# Designing a nanobody against a PaaI family thioesterase

The target is a PaaI family thioesterase from Actinomycetes, or possibly one domain of it. The site is a patch of beta strands and neighboring loops with both charged and nonpolar side chains. All structures and binding outcomes here come from computer prediction, not from experiments.

Target sequence: MAGLDFLRAIRDGELPPAPISSPMLMRLEEVDDGRVAFSCEPDESLANPLGSVHGGVMCTILDSALGCAAHSTLPVGVGYTSIEIKVSYLRPVQFGAGKLTAIGTVTKRGRRVIFAEGEVLDADGNVVAAASSSLLVFPIT

Starting nanobody: EVQLVESGGGLVQAGESLRLSCAASGSISSILVTGWYRQPPGKQREGVAAITRNGNTYYAESVKGRFAISKANAKNTVYLQMNSLRPEDTAVYYCKVQLISGDYWGQGTQVTVSS

Backbone model:
Amino acid sequence: MAGLDFLRAIRDGELPPAPISSPMLMRLEEVDDGRVAFSCEPDESLANPLGSVHGGVMCTILDSALGCAAHSTLPVGVGYTSIEIKVSYLRPVQFGAGKLTAIGTVTKRGRRVIFAEGEVLDADGNVVAAASSSLLVFPIT
Amino acid sequence: EVQLVESGGGLVQAGESLRLSCAASGSISSILVTGWYRQPPGKQREGVAAITRNGNTYYAESVKGRFAISKANAKNTVYLQMNSLRPEDTAVYYCKVQLISGDYWGQGTQVTVSS
Repeated sequence: MAGLDFLRAIRDGELPPAPISSPMLMRLEEVDDGRVAFSCEPDESLANPLGSVHGGVMCTILDSALGCAAHSTLPVGVGYTSIEIKVSYLRPVQFGAGKLTAIGTVTKRGRRVIFAEGEVLDADGNVVAAASSSLLVFPIT
Repeated sequence: EVQLVESGGGLVQAGESLRLSCAASGSISSILVTGWYRQPPGKQREGVAAITRNGNTYYAESVKGRFAISKANAKNTVYLQMNSLRPEDTAVYYCKVQLISGDYWGQGTQVTVSS
């Protein structure tokens, strides 16, 4: 199954989401060729000791958005893995403050490496985190 | 040191369209996101639409499918196309830009939709 079709099947409930989606309270919302959006509605289970949303939540939803954006460009029989992700935290996020939206977009479709960028927006439309990532592409088998 | 000028507001009938413009000037090279917000009479200001530096868009549920945000980078201008307007869309509309250094707001433009 090509990556775009696979991700659309997950969005539509025809395939199960990645197991991490449940504990991270995130859902695949939008899937287009080279662009993916996830939502996340954090609760206190994702809080850091000071009561705000743990920074690792931003990392996880951005890694998913950027990785899936890359995956959406790939044909059958081609895999990928993140080489690096850099996350900038621009505003603190409190649990209970509404839905976060992580949007990932492929910026370069290299033969061996895909580059992607993305942002997390809060319910008020502010950017609370941003990321860039590079992903290695390889044949499966 | 960012200045924002909104334009395009006015009085229209339900079902009509308006296009709002937000022109930014000053130290604009690091704008992360430009958004439109509205404050209905007697209510709190609420987010309407946003467009990020990378061109990703976000819409409030109440306006999806009716409103479209876009930008003209050469003019440093962001537009809000508002179609199929309803009396509930009546509000003062504000443009906001987010920089790392802080948020900057426009002065607002009135949109009134009569039934």

Residues are numbered sequentially along each chain, not by an antibody scheme. Each variant is made from, and compared with, the best design so far, called the baseline.

## 1. D103N

Asp103, in the binder's CDR3, forms a salt bridge with the target's Arg91. What happens when it becomes neutral asparagine?

Result: The variant is a far poorer predicted binder, with no reliable docking arrangement. Asparagine keeps the shape but loses the charge, suggesting that the attraction to Arg91 matters.

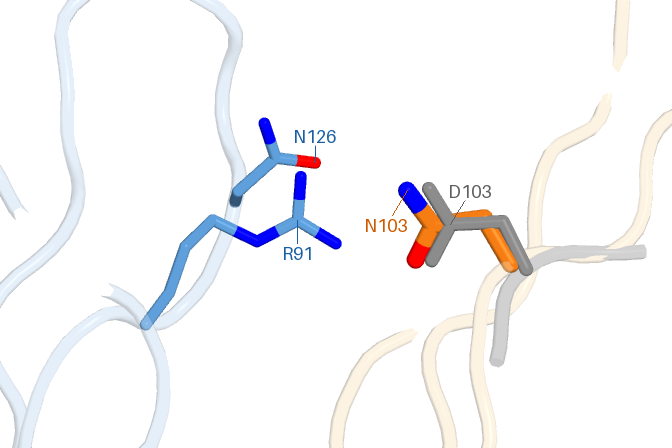
D103N near the target's Arg91 and Asn126, with the old side chain gray, the new one orange and target residues blue, as in all close-ups. In every panel, a dashed line is a polar contact in that particular model; the text counts only contacts that most of the models share.

## 2. N56S, Y58V and Q98L

In the binder's CDR2, Asn56 rests against the target's Ile103 and hydrogen-bonds to Thr105 and Glu119, while Tyr58 grazes Thr101 and Leu121. CDR3's Gln98 contacts the target's Arg91, Asn126 and Val127, hydrogen-bonding to the Val127 backbone. How do the three changes fare together?

Result: They are predicted to impair binding severely, and the model cannot place the binder with confidence. Lost hydrogen bonds may contribute, but no single change can be blamed.

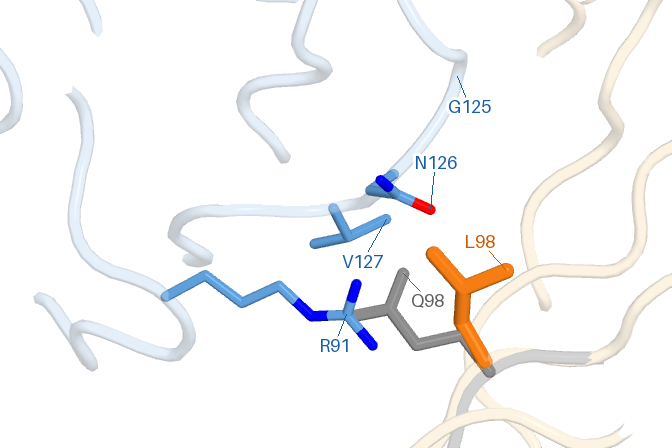
Q98L, with the variant laid onto the earlier pose, near the target's Arg91, Gly125, Asn126 and Val127.

## 3. K96Y

CDR3's Lys96 hydrogen-bonds to the target's Asn126 but sits near the similarly charged Arg91. What does an uncharged tyrosine do here?

Result: The variant underperforms in silico, and its placement is uncertain. Any relief from repulsion seems outweighed, perhaps because a rigid ring cannot reach Asn126 as a flexible chain does.

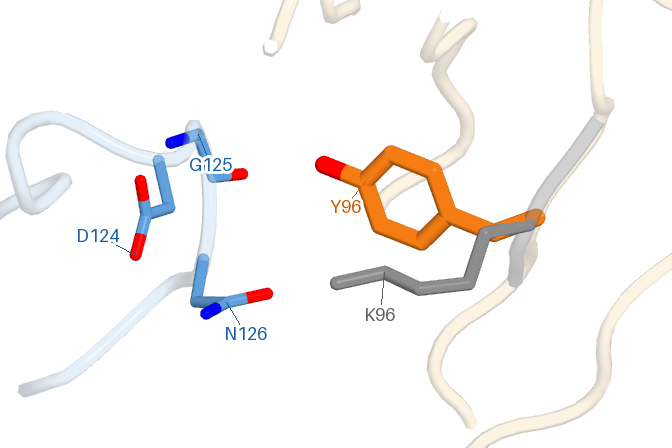
K96Y, with the variant laid onto the earlier pose, near the target's Asp124, Gly125 and Asn126.

## 4. N56I

The binder's Asn56 meets both the nonpolar Ile103 and the polar Thr105 and Glu119 of the target. How does isoleucine compare?

Result: The change is computed to be unfavorable, leaving no dependable pose. Isoleucine could suit Ile103, but its side chain cannot make the hydrogen bonds this position probably needs.

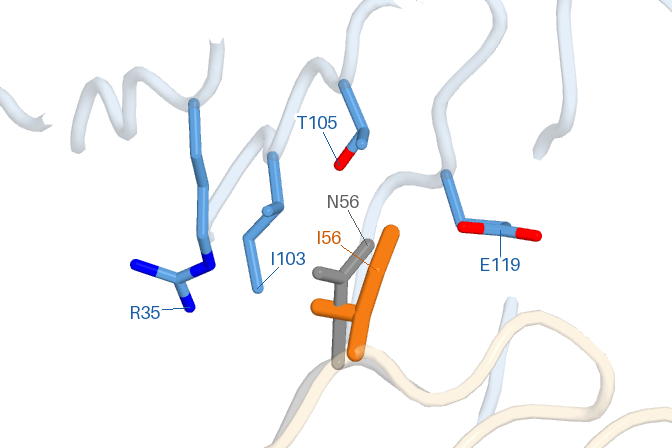
N56I near the target's Arg35, Ile103, Thr105 and Glu119.

## 5. Q98E

The binder's Gln98 lies against the target's Arg91, Asn126 and Val127 and hydrogen-bonds to the Val127 backbone. What follows from making it acidic?

Result: Predicted binding is about the same, and the starting design remains the baseline. The binder docks differently, however, with Glu98 forming a salt bridge to the target's Arg112. The tie therefore does not show that glutamate suits the original site.

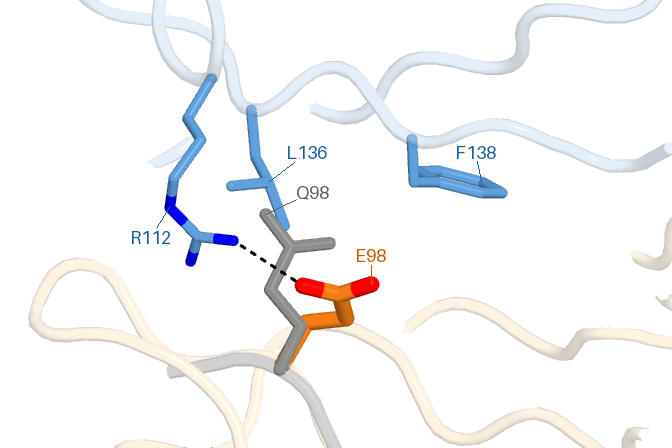
Q98E, with the old binder laid onto the new pose, near the target's Arg112, Leu136 and Phe138.

## 6. Y58W

The binder's Tyr58 only brushes the target's Thr101 and Leu121. What is the effect of a larger ring system?

Result: The variant is a far better predicted binder and becomes the baseline. Trp58 lies against the target's Leu121, Ala123, Asp124 and Gly125. The binder's Ala50 also reaches Gly125, while Gln98 loses contact with Asn126. The broad indole probably covers loop surface that tyrosine leaves exposed.

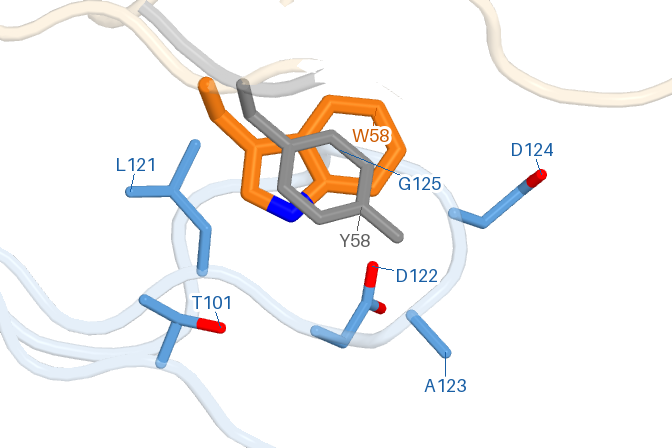
Y58W near the target's Thr101, Leu121, Asp122, Ala123, Asp124 and Gly125.

## 7. W58S

The binder's Trp58 now covers the target's Leu121 and the loop from Ala123 to Gly125. What if it becomes serine?

Result: By the model, the variant is much less likely to bind, and no convincing complex emerges. Serine is presumably too small to cover the loop.

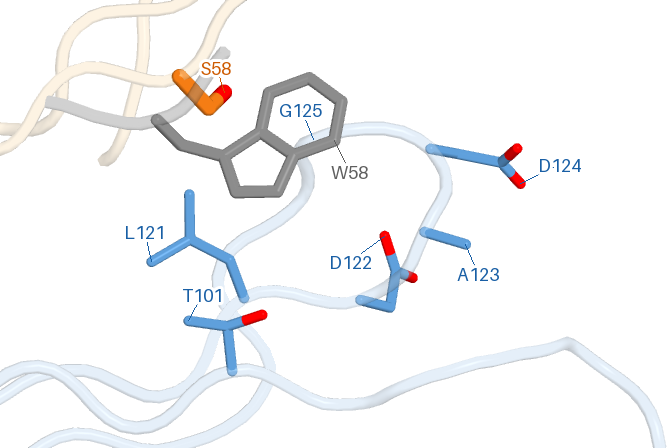
W58S near the target's Thr101, Leu121, Asp122, Ala123, Asp124 and Gly125.

## 8. T52A

In this baseline, CDR2's Thr52 touches the target's Glu119 and Leu121 and hydrogen-bonds to Glu119. How does alanine fare?

Result: The change is computed to be strongly unfavorable, with the docking left unresolved. Alanine lacks both the hydroxyl and the branching methyl, so lost hydrogen bonding and lost packing may each contribute.

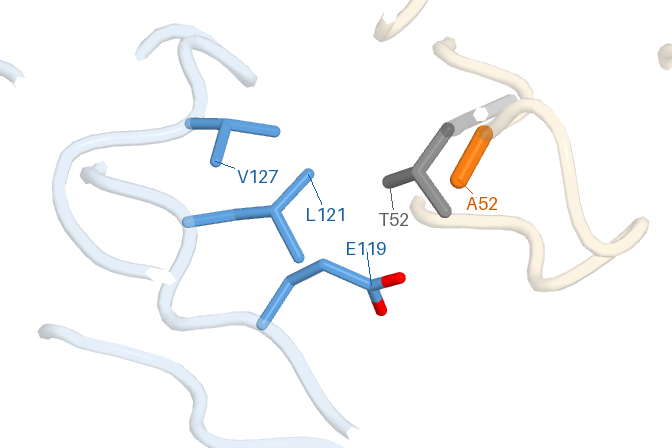
T52A near the target's Glu119, Leu121 and Val127.

## 9. N56D

The binder's Asn56 contacts the target's Ile103 and hydrogen-bonds to Thr105 and Glu119. What does similarly shaped aspartate do?

Result: It is predicted to impair binding. The binder shifts to another pose, where Asp56 has no consistent partner. A carboxylate cannot donate a hydrogen bond to Glu119 and would probably repel it.

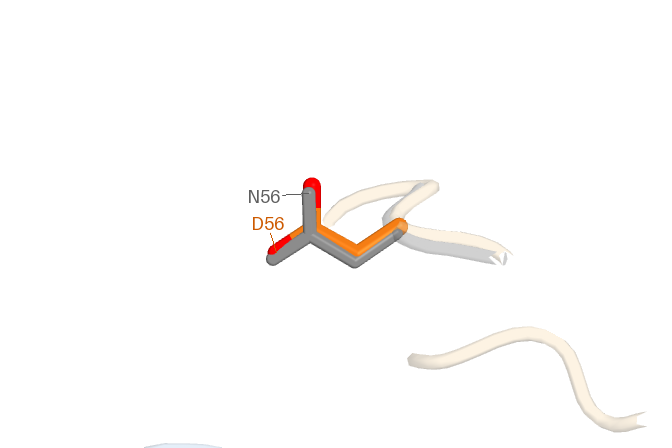
N56D, with the old binder laid onto the new pose and no target residue close enough to draw.

## 10. A50S, N54Q and D103K

In CDR2, Ala50 touches the target's Gly125, and Asn54 contacts and hydrogen-bonds to Glu119. The binder's Asp103 pairs with the target's Arg91. What is the combined effect of replacing all three?

Result: The variant underperforms badly in silico and has no trustworthy pose. Reversing the charge opposite Arg91 is a plausible cause, given D103N, but the changes are not separated here.

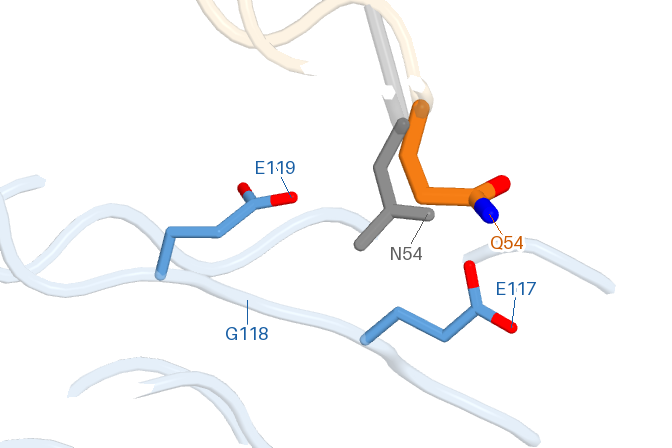
N54Q, with the variant laid onto the earlier pose, near the target's Glu117, Gly118 and Glu119.

## 11. V33A

CDR1's Val33 sits against the target's Val127. What comes of shortening it to alanine?

Result: The change is computed to be favorable and joins Y58W in the baseline. Ala33 only skims the target's Gly125 and Val127, but the binder's Leu32 now reaches Leu90, Thr52 reaches Val127 and Gln98 regains Asn126. The binder's framework Tyr37 stops packing against Asp124, and Asn56 loses its bond to Thr105. The smaller side chain may let its neighbors settle closer.

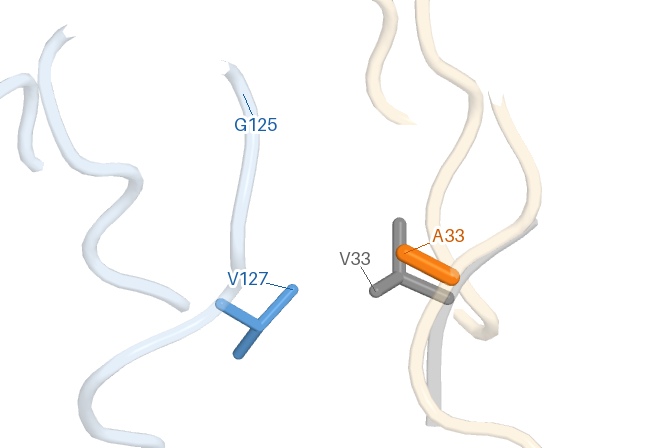
V33A near the target's Gly125 and Val127.

## 12. I100L

CDR3's Ile100 makes only slight contact with the target's Leu90. How does its isomer leucine compare?

Result: The change is computed to be roughly neutral and is not kept. Leu100 touches Leu90 just as lightly, so branching seems to matter little here.

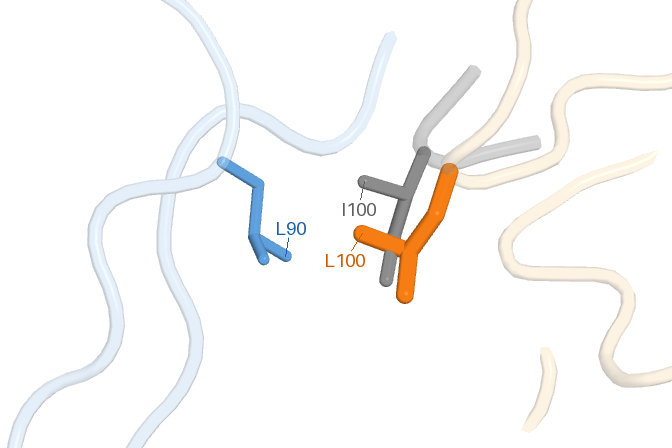
I100L near the target's Leu90.

## 13. N56D with Ala33 present

The binder's Asn56 now contacts the target's Ile103 and hydrogen-bonds to Glu119, without the bond to Thr105. How does aspartate fare in this setting?

Result: The variant is a much poorer predicted binder. Again the pose changes and Asp56 finds no lasting contact. This points to Glu119, more than Thr105, as the likely reason the amide is preferred.

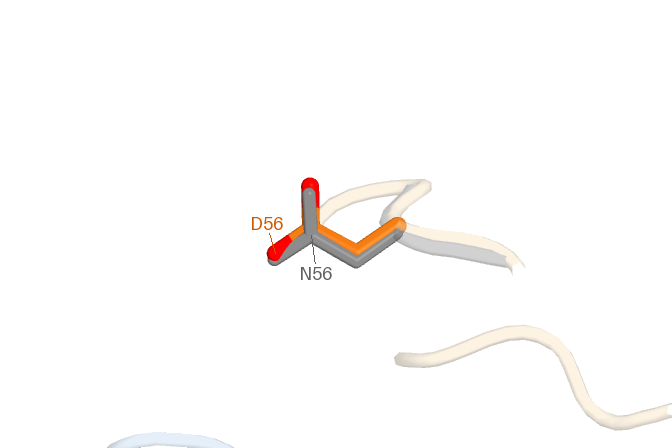
N56D, with the old binder laid onto the new pose and no target residue near enough to show.

## 14. K96F

The binder's Lys96 still hydrogen-bonds to the target's Asn126, close to Arg91. What happens with phenylalanine?

Result: Binding is far less likely, by the model, which settles on no firm arrangement. Phenylalanine has no side-chain donor for Asn126 and, like tyrosine, may be the wrong shape for this space.

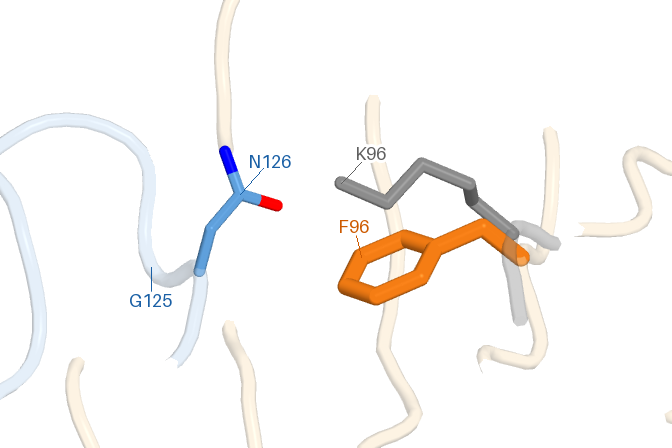
K96F, with the variant laid onto the earlier pose, near the target's Gly125 and Asn126.

## 15. N54D

The binder's Asn54 lies against the target's Glu117 and Glu119, hydrogen-bonding to Glu119 through both side chain and backbone. What does aspartate do here?

Result: The change is predicted to impair binding greatly. Asp54 still touches Glu119, but the hydrogen bonds are gone and its negative charge sits near both glutamates. Repulsion is the likely cause.

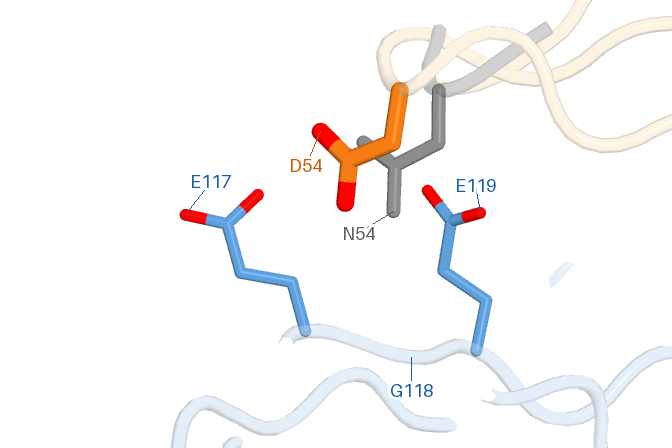
N54D near the target's Glu117, Gly118 and Glu119.

## 16. I28V, N54L and K96R

CDR1's Ile28 has no regular target contact. The binder's Asn54 meets the target's Glu117 and Glu119, hydrogen-bonding to the latter, and Lys96 bonds to Asn126 near Arg91. How does this combination fare?

Result: The variant outperforms the baseline in silico, and all three changes are kept. Val28 also makes no regular contact. Leu54 lies along the target's Glu117, Gly118 and Glu119, retaining the backbone hydrogen bond, while Arg96 preserves the bond to Asn126.

The binder's Trp58 gains a hydrogen bond to the Ala123 backbone, and Ile100 closes on Leu90. Its Tyr37 loses a bond to the Asp124 backbone, and Ala50 leaves Gly125. Broader packing at position 54 may help, but no change can be credited alone.

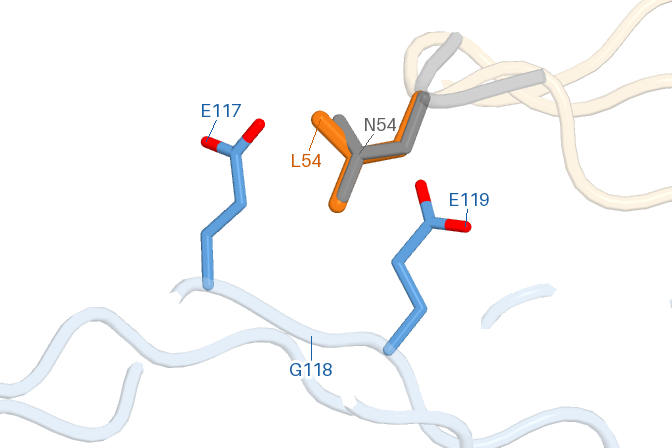
N54L near the target's Glu117, Gly118 and Glu119.

## 17. L54K

The binder's Leu54 spans the target's Glu117, Gly118 and Glu119, with a backbone hydrogen bond to Glu119. What does a positive charge do here?

Result: Lysine underperforms in silico, so leucine stays. Lys54 forms a salt bridge with Glu117 and touches both glutamates, but loses the Gly118 contact and the backbone bond. The binder's Tyr37 regains its bond to Asp124, while Trp58 loses its bond to Ala123. An exposed salt bridge may not repay the loss of close fit.

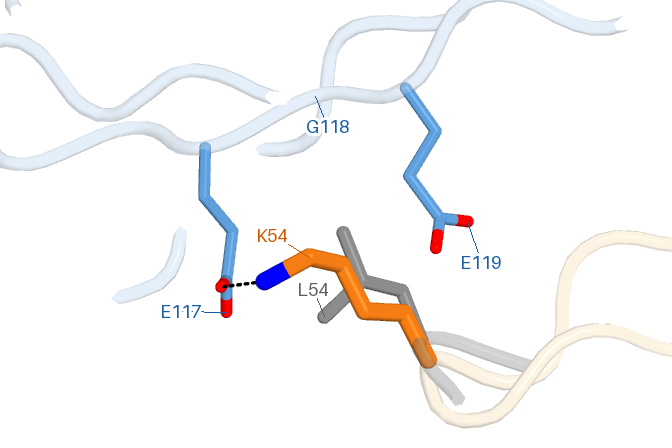
L54K near the target's Glu117, Gly118 and Glu119.

## The final design and what the target wants

The best design is variant 16, carrying I28V, V33A, N54L, Y58W and K96R. It is a far better predicted binder than the start, and its interface is modelled with confidence.

Final nanobody: EVQLVESGGGLVQAGESLRLSCAASGSVSSILATGWYRQPPGKQREGVAAITRLGNTWYAESVKGRFAISKANAKNTVYLQMNSLRPEDTAVYYCRVQLISGDYWGQGTQVTVSS

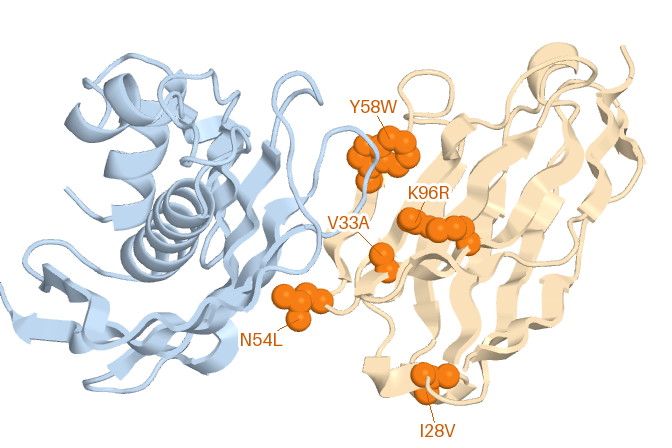
The final complex, with the target pale blue, the binder pale orange and side chains that differ from the start as orange spheres.

In CDR2, the predictions favor a broad aromatic at 58, with tryptophan covering the target's loop from Ala123 to Gly125. Thr52 and Asn56 supply uncharged hydrogen-bond donors for the target's Glu119. At 54, leucine lying along that strand is preferred to lysine, despite the nearby acids.

In CDR3, they favor an acid at 103 opposite the target's Arg91, and a long, flexible donor at 96, lysine or arginine, for Asn126. Gln98 holds the Val127 backbone in this pose. In CDR1, a small residue at 33 is preferred, and the binder's Leu32 and Ile100 provide nonpolar contact with the target's Leu90.

The predictions argue against acids at binder positions 54 and 56, isoleucine at 56, aromatic rings at 96, small replacements at 52 or 58, and removing the negative charge at 103.